An antibody Fv against a PemK/MazF family toxin

The site on this type II toxin-antitoxin system toxin, from Pseudomonadota, poses a problem of mixed chemistry. Strands and a neighbouring helix present largely nonpolar side chains, with acidic and basic residues close by. A binder has to cover the oily surface while leaving those charges, and any exposed backbone, with either a partner or access to water.

Target sequence: MRWWPEPMAGDIAWCHFPDNVHPKPKPRPALIILTKEDDEGRIFVSVAYGTSQKTDRLYRGEFRVTKGEHPAAYASAGLSYDTKFDLSKTLDLPYNDDYFSVPNHAPHGQIPKLGTLHPSMVRIAAAAFAATRKQA

Starting Fv: VH: QVQLQESGPGLVKPSQTLSLSCTVSGGSVKSFFQLWSWIRQYPGKGLEWIGYITPSGSAVYNPSLKSRITISQHTSENQFSLKLNSVTVADTAVYYCARINLASIDDDGRVIWGQGTMVTVSS VL: QSVLTQPPSASGSPGQSVTISCTGTSSDVGGYDSVSWYQHHPGKAPKLIISEDDIRPSGVPDRFSGSKSGNTASLTVSGLQAEDEAEYYCSSYGGNSFFVFGGGTKLTVL

The predicted pose of the binder on its target:
């Protein structure tokens, strides 16, 4: 088991985001919302699920990064497809090779990084997160 | 629980570079929504936003100052810094660092300010 | 860069209500920019008293309230007390990712 170097909050990681059906599905873009360090120096991240499915529809807690609407943010995030992130479905994961793998062509070297969410998306992401905190 | 402390020289000569650091203590959580900011107040005047740096290292600057500003993060030292080039007497101010949190999971403050440090630009 | 306009001063007697305005444009305050209000006593750091137009942080008395209509945000201080004498600043943050502060309002308690 290999632990990765500490990422920055806002990084887009190549993440095997577990679910109740498949504990290690194929990797997807995941937005690192926050990082934590335990007493032993191990790095844990809270990640938001990224999907290229149904990016034309946004449900509560979702925001999207598309090549047409946000070309600079799309490029900065290292995306190959229009992607939406779901801030209602975050998960705390150990930042190791059980959950994160190096993307194809290793665009940032031998770390599980696709890119970084552009600062122009911070307000949009914050609004999506705030929507998850308000009552339905 | 999170505390911010400015440090740097209180006196700088005109045309030199003003360099300030902000040391962050407390808190173990680094969130994408945290904007690590610099704000100043000229004596007898209002507040002016200088700029901020995101946790991922992206800096955003006040357009009126952009050509003279550099904001950098120094994560291994739990610090972020301000450099302001080519200072004049007009840059004499109290300088604050602040953490501006655009979204918070709990109620421990949307904005946390440092205590402020007076910087005088004088020959 | 946007400029937020506040009256330079305001005053009221103890127990009265005072409203301080913060006027921007349809592209910032009148649009989707989030407006905050800060209280600043000389010699101290500013204190956030209203965020997101009308949200009062924990520990801020309920006599402080915020609102926004058209291009103008407003801070209302009801039941005015001597300790409310301070400088008050509005600020905005929006789609351009820039913060901007108003010029400040000196509130005097008579």
């Amino acid at each position: 088991m290999r632990w990765w170097p500490e990422p920055m909050a806002g990084d887009i990681a190549w993440c095997h985001f577990p679910d109740n059906v498949h504990p290690k599905p194929k990797p997807r873009p995941a937005l690192i919302i926050l990082t934590k360090e335990d007493d032993e120096g191990r790095i844990f991240v809270s990640v938001a699920y990224g999907t290229s499915q149904k990016t034309d529809r946004l449900y509560r807690g979702e925001f999207r990064v598309t090549k047409g609407e946000h070309p600079a943010a799309y490029a900065s995030a290292g995306l190959s497809y229009d992607t939406k992130f779901d801030l209602s479905k975050t998960l705390d994961l150990p930042y190791n090779d059980d959950y994160f793998s190096v993307p194809n062509h290793a665009p940032h070297g031998q770390i599980p990084k696709l890119g970084t969410l552009h600062p122009s998306m911070v307000r949009i992401a914050a609004a999506a997160f705030a929507a998850t905190r308000k009552q339905a | 629980q999170v505390q911010l402390q400015e440090s740097g020289p209180g006196l700088v000569k005109p045309s030199q570079t003003l360099s300030l650091s902000c040391t962050v203590s407390g808190g173990s959580v680094k969130s994408f929504f945290q904007l690590w900011s610099w704000i100043r107040q000229y004596p007898g005047k209002g507040l002016e936003w200088i700029g901020y740096i995101t946790p991922s290292g992206s800096a955003v600057y006040n357009p009126s100052l952009k050509s003279r500003i550099t904001i950098s993060q120094h994560t291994s030292e739990n610090q972020f810094s301000l450099k302001l080039n080519s200072v004049t007497v007009a840059d004499t101010a109290v300088y604050y660092c602040a953490r501006i949190n655009l979204a918070s999971i709990d109620d421990d403050g949307r904005v946390i300010w440092g205590q402020g440090t007076m910087v005088t630009v004088s020959s | 860069q946007s400029v937020l306009t506040q009256p330079p001063s305001a005053s009221g007697s103890p127990g009265q209500s005072v409203t301080i305005s913060c006027t921007g444009t349809s592209s910032d305050v009148g649009g989707y920019d989030s407006v905050s209000w800060y209280q600043h006593h000389p010699g101290k750091a500013p204190k956030l008293i209203i965020s997101e137009d009308d949200i009062r942080p924990s520990g801020v008395p309920d006599r402080f309230s915020g609102s926004k209509s058209g291009n103008t945000a407003s801070l209302t201080v009801s039941g005015l007390q001597a300790e409310d004498e301070a400088e008050y600043y509005c600020s905005s943050y929006g789609g351009n990712s820039f913060f901007v502060f108003g010029g400040g309002t000196k509130l005097t308690v008579l």

All structures and binding changes here come from computation, and none has been measured. Antibody residues are marked HC (heavy chain) or LC (light chain), and unmarked residues belong to the target. Numbering runs sequentially along each chain. Each mutant is compared with the parent, the best design up to that point.

1. HC lysine 30 to leucine sends computed binding sharply down. In the parent, this CDR-H1 lysine forms a salt bridge with target Glu6, and its backbone hydrogen-bonds to that of Thr35. The mutant cannot be placed reliably on the toxin, so its contacts are unknown. A branched, oily side chain may suit this polar spot badly, though the drop cannot be traced to any one interaction. The parent stays.

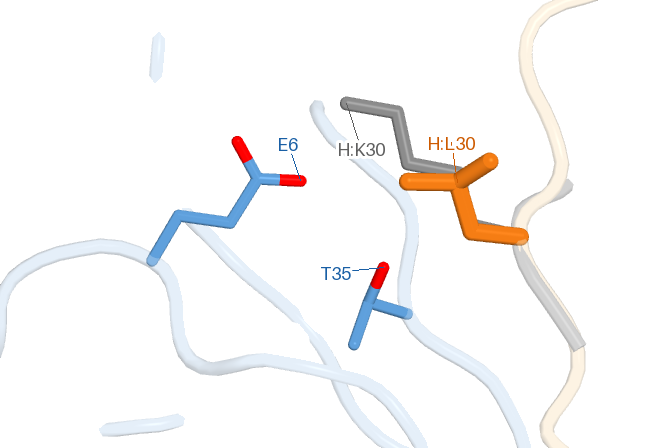
HC lysine 30 to leucine near target Glu6 and Thr35, with the old side chain gray, the new one orange and target residues blue. Only one of the repeated predictions is pictured each time, with dashes for its possible hydrogen bonds; some don't hold up in repeat predictions, and the text doesn't count them.

2. LC aspartate 33 to threonine, together with LC glycine 94 to tryptophan, gives a far poorer predicted binder. Both original residues, in CDR-L1 and CDR-L3 respectively, only graze target Arg123, and the mutant has no dependable bound structure. One swap removes a negative charge near the arginine. The other puts the largest side chain where there was none, which could crowd the interface or distort the loop. Either or both may be responsible, and neither is kept.

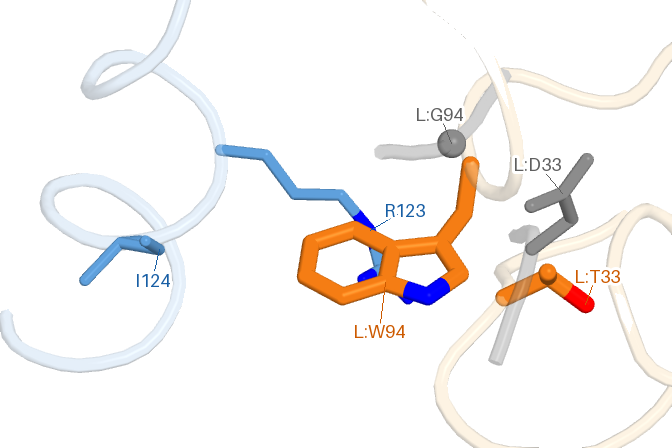
LC aspartate 33 to threonine and LC glycine 94 to tryptophan, overlaid on the parent's pose beside target Arg123 and Ile124.

3. With HC serine 104 to threonine, computed binding holds about level. The CDR-H3 serine brushes target Phe129, whereas the threonine is linked to Arg133 by a backbone hydrogen bond. Nearby, HC Ile105 gains packing on Ile33 and HC Asp106 forms a salt bridge with Lys36. These additions look favorable, and it is unclear why they bring no net benefit. The serine is retained.

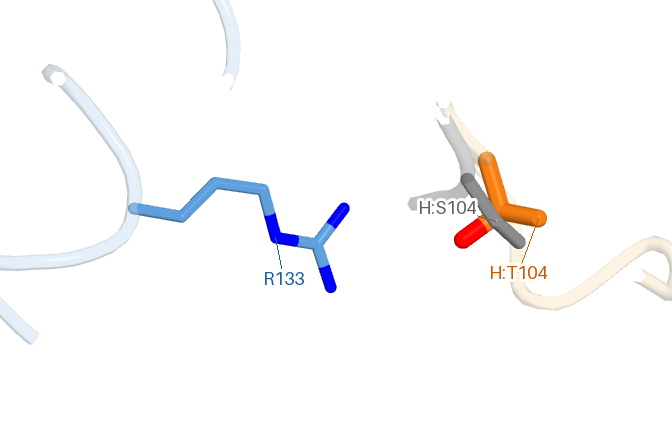
HC serine 104 to threonine, shown with target Arg133.

4. HC phenylalanine 32 to methionine is predicted to boost binding greatly. The CDR-H1 phenylalanine lies against target Ala9, Gly10, Ile33, Leu117 and Val122. Methionine keeps Ala9 and Ile33, along with the backbone hydrogen bond to Ile33, and newly reaches Leu31. Elsewhere, HC Pro55 eases off Ala9 and HC Thr75 off Met8. The gain therefore seems to come from fit more than from breadth of contact: a slender, flexible thioether can probably settle into this nonpolar recess more comfortably than a rigid ring. This mutant becomes the parent.

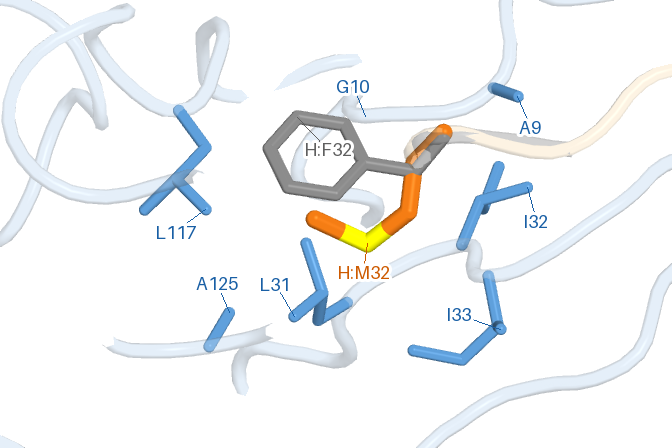
HC phenylalanine 32 to methionine among target Ala9, Gly10, Leu31, Ile33 and Leu117.

5. When HC threonine 54 to leucine is paired with LC serine 97 to threonine, computed binding goes up. HC Thr54, in CDR-H2, has no lasting contact with the toxin, while the leucine rests on Pro119 and Val122 near the start of the target helix. In CDR-L3, LC Ser97 skims Pro119 and Ser120, and its replacement makes no consistent contact. A longer aliphatic side chain covering nonpolar surface is the likelier explanation, but the swaps are not tested apart. Both are carried forward.

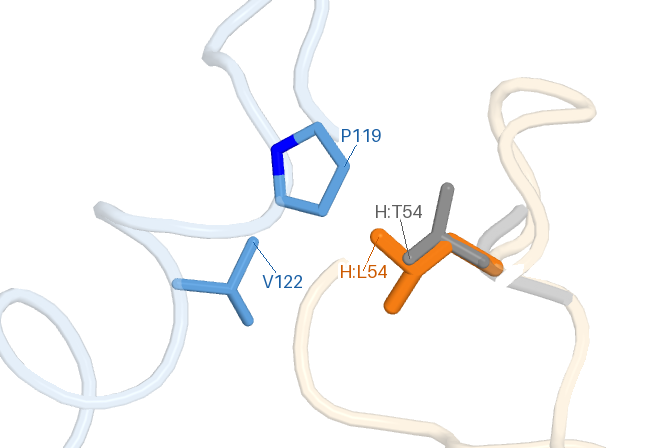
HC threonine 54 to leucine, shown with target Pro119 and Val122.

6. LC glycine 95 to lysine makes a better predicted binder. The glycine, in CDR-L3, is only in marginal contact with target Arg123, whereas the lysine packs against it. Bringing like charges together may seem unpromising, but both side chains have long hydrocarbon stems. These can plausibly lie alongside each other while the charged tips point apart into water. The lysine joins the parent.

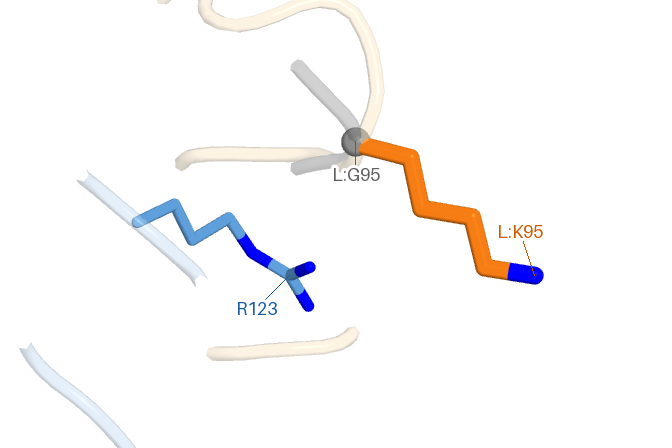
LC glycine 95 to lysine beside target Arg123.

7. LC asparagine 96 to aspartate leaves computed binding essentially unchanged. Neither residue at this CDR-L3 position stays in touch with the toxin. The swap adds a negative charge with little change of shape, and that charge apparently finds no partner. It is not adopted here.

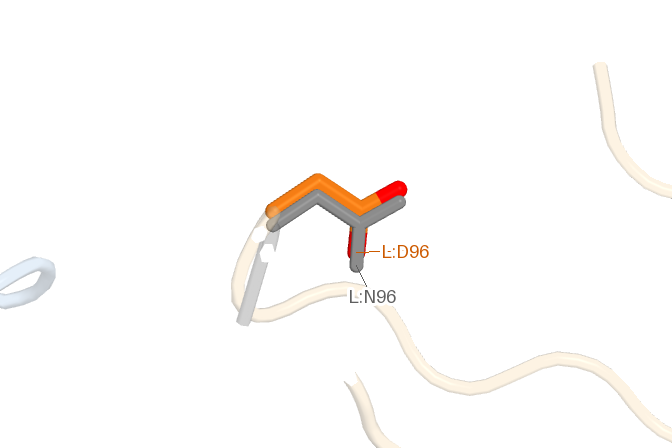
LC asparagine 96 to aspartate, with no target residue near enough to be drawn.

8. HC lysine 30 to arginine has little effect on predicted binding. Arginine preserves the backbone hydrogen bond to target Thr35 but loses the salt bridge to Glu6. That bridge thus appears dispensable, and its loss alone is unlikely to explain the result with leucine in mutant 1. What lysine and arginine share, and leucine lacks, is a long, flexible side chain with a positive, water-compatible end. The parent keeps lysine.

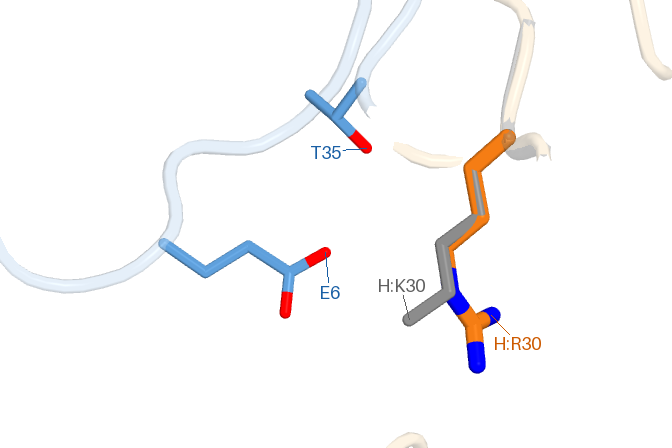
HC lysine 30 to arginine, shown with target Glu6 and Thr35.

9. Combining HC lysine 30 to arginine, HC alanine 59 to threonine and LC tyrosine 93 to phenylalanine yields a predicted binder on a par with the parent. HC Arg30 again holds the backbone of target Thr35 without bridging to Glu6. HC position 59, in CDR-H2, stays clear of the toxin with either residue. In CDR-L3, LC Phe93 leans on Arg123 just as the tyrosine does, suggesting that the ring supplies this contact and the hydroxyl adds little. None of these swaps is kept.

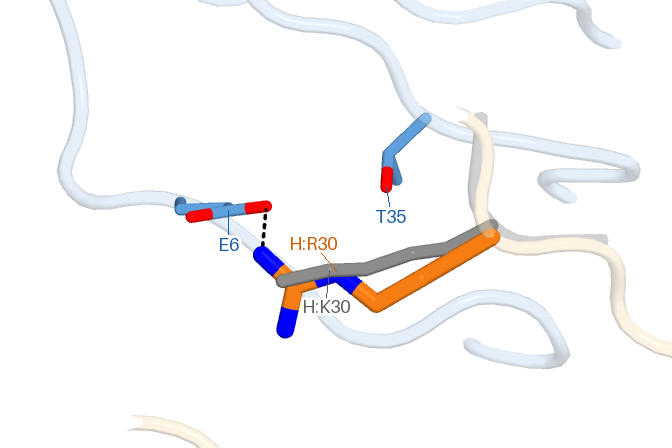
HC lysine 30 to arginine as it appears in this mutant, near target Glu6 and Thr35.

10. HC phenylalanine 33 to valine is predicted to diminish binding severely. The parent's CDR-H1 ring covers Ala125, Ala126 and Phe129 on the target helix, and no credible complex emerges for the mutant. The small alanines leave room for a broad side chain, with Phe129 offering an aromatic neighbour. Valine is also nonpolar, but probably too short to span this patch. The phenylalanine remains.

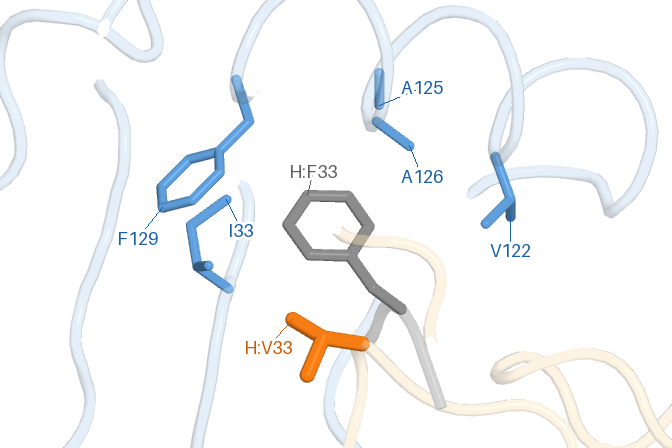
HC phenylalanine 33 to valine, overlaid on the parent's pose with target Ile33, Val122, Ala125, Ala126 and Phe129.

11. Under LC tyrosine 93 to phenylalanine, LC lysine 95 to glycine and LC asparagine 96 to aspartate, computed binding goes down. LC Phe93 maintains the packing on target Arg123, but LC Gly95 and LC Asp96 merely graze it. LC Thr97 gains contact with Ser120. The swaps at 93 and 96 appeared in neutral mutants 9 and 7, while the lysine helped on its own in mutant 6, so losing its packing is the most likely cause. The parent is unchanged.

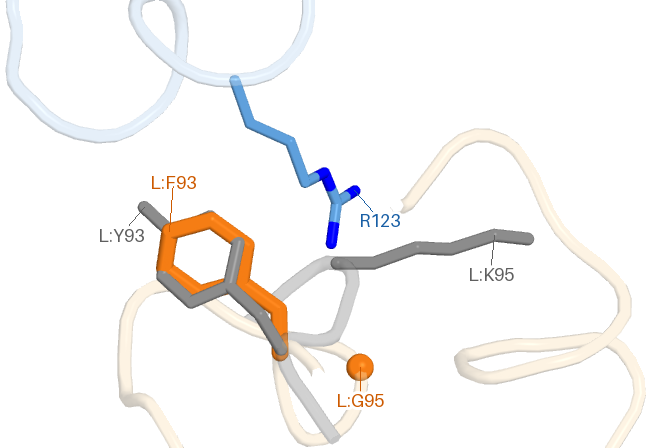
LC tyrosine 93 to phenylalanine and LC lysine 95 to glycine around target Arg123.

12. HC lysine 30 to leucine, HC proline 55 to arginine and HC leucine 102 to lysine together produce a much poorer predicted binder. Its placement on the toxin is too uncertain to read. In the parent, HC Lys30 engages target Glu6 and Thr35, HC Pro55 in CDR-H2 lightly touches Met8 and Ala9, and HC Leu102 in CDR-H3 sits on Val122 and Ala126. Putting charges against those nonpolar residues could be costly. However, the swap at 30 caused a large drop by itself in mutant 1, so the others cannot be judged separately. All are discarded.

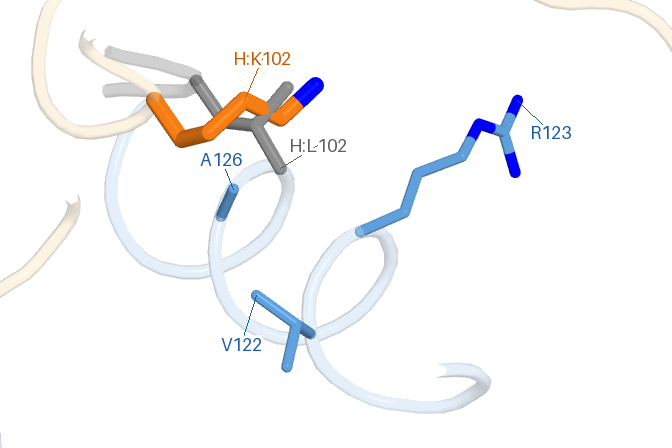
HC leucine 102 to lysine, overlaid on the parent's pose near target Val122, Arg123 and Ala126.

13. HC serine 58 to isoleucine, LC tyrosine 32 to serine and LC asparagine 96 to aspartate are jointly predicted to boost binding. In CDR-H2, HC Ser58 packs on target Pro119, and the isoleucine extends this to Thr116. LC Tyr32, in CDR-L1, has no regular contact, and the serine just reaches Arg123. LC Asp96 remains off the surface, while LC Thr97 gains packing on Ser120. Wider nonpolar cover from the isoleucine is a reasonable explanation, although the CDR-L1 swap may contribute. The aspartate was neutral alone. All three enter the parent.

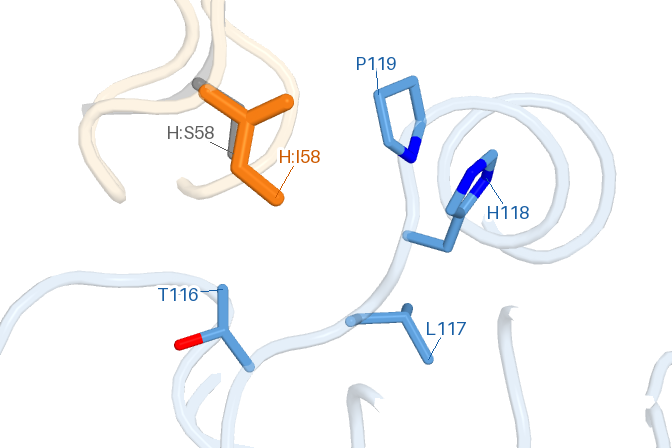
HC serine 58 to isoleucine beside target Thr116, Leu117, His118 and Pro119.

14. HC isoleucine 58 to arginine with HC alanine 103 to valine takes computed binding down. The arginine keeps target Pro119 and hydrogen-bonds to Ser76, but gives up Thr116. In CDR-H3, the valine adds Phe129 to the alanine's contact with Ala126. Elsewhere, HC Val29 packs on Lys36, HC Ser104 makes a backbone hydrogen bond to Arg133, and LC Asp33 bridges to Arg123. Meanwhile HC Met32 loses Val122 and LC Lys95 loses Arg123. The new contacts seem not to repay the lost packing, though the blame cannot be assigned to either swap. The parent stands.

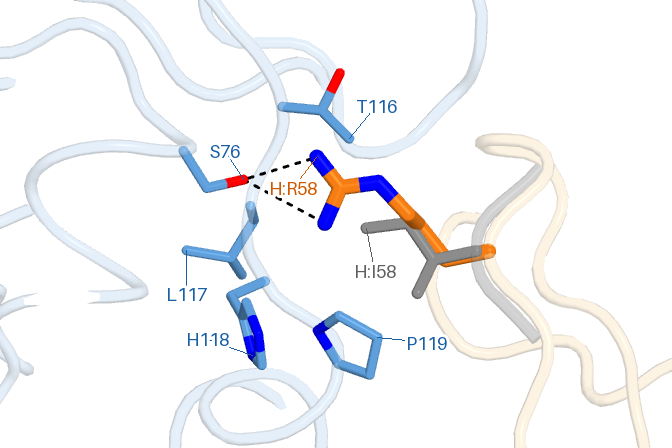
HC isoleucine 58 to arginine, shown with target Ser76, Thr116 and Pro119.

The best design overall is mutant 13, a far better predicted binder than the starting Fv, with a confidently modelled interface. It carries HC Met32, HC Leu54, HC Ile58, LC Ser32, LC Lys95, LC Asp96 and LC Thr97.

Final Fv: VH: QVQLQESGPGLVKPSQTLSLSCTVSGGSVKSMFQLWSWIRQYPGKGLEWIGYILPSGIAVYNPSLKSRITISQHTSENQFSLKLNSVTVADTAVYYCARINLASIDDDGRVIWGQGTMVTVSS VL: QSVLTQPPSASGSPGQSVTISCTGTSSDVGGSDSVSWYQHHPGKAPKLIISEDDIRPSGVPDRFSGSKSGNTASLTVSGLQAEDEAEYYCSSYGKDTFFVFGGGTKLTVL

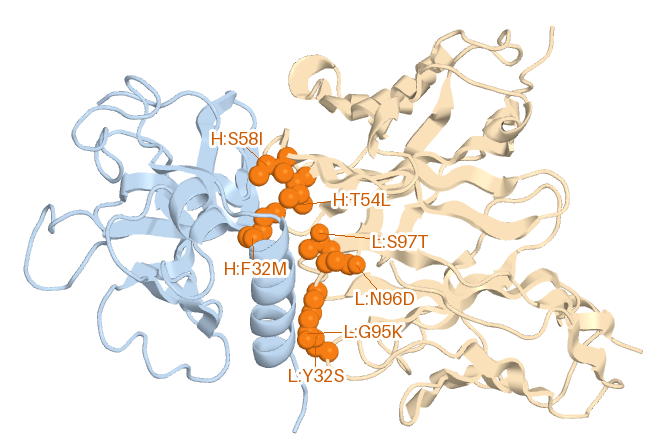
The whole final complex, with the target pale blue, the binder pale orange and side chains that differ from the start as orange spheres.

For this target, the predictions favor well-fitted nonpolar packing, led by CDR-H1. They prefer flexible methionine at HC 32, against Ala9, Leu31, Ile33 and Val122, and a broad aromatic ring at HC 33, over Ala125, Ala126 and Phe129. Backbone hydrogen bonds from HC 30 and HC 32 tie the loop to Thr35 and Ile33, and either lysine or arginine serves at HC 30. Aliphatic side chains at HC 54 and HC 58 appear to suit the surface around Pro119, alongside HC Val60, though each arrived with other swaps. HC Leu102, HC Ala103 and HC Ile105 continue the nonpolar cover across Ala126, Phe129 and Leu34. At Arg123, the favored arrangement is an aromatic ring at LC 93 and a long side chain such as lysine at LC 95, with the backbone of LC Gly94 making a hydrogen bond.

The predictions argue against leucine at HC 30, shrinking HC 33 to valine and returning LC 95 to glycine. On the weaker evidence of combined swaps, they also discourage bulk at LC 94, loss of the acid at LC 33, and positive charges at HC 55, HC 58 or HC 102. Extra hydrogen bonds and salt bridges at the edge of the site do not reliably raise computed binding, and appear to be a poor trade for close packing.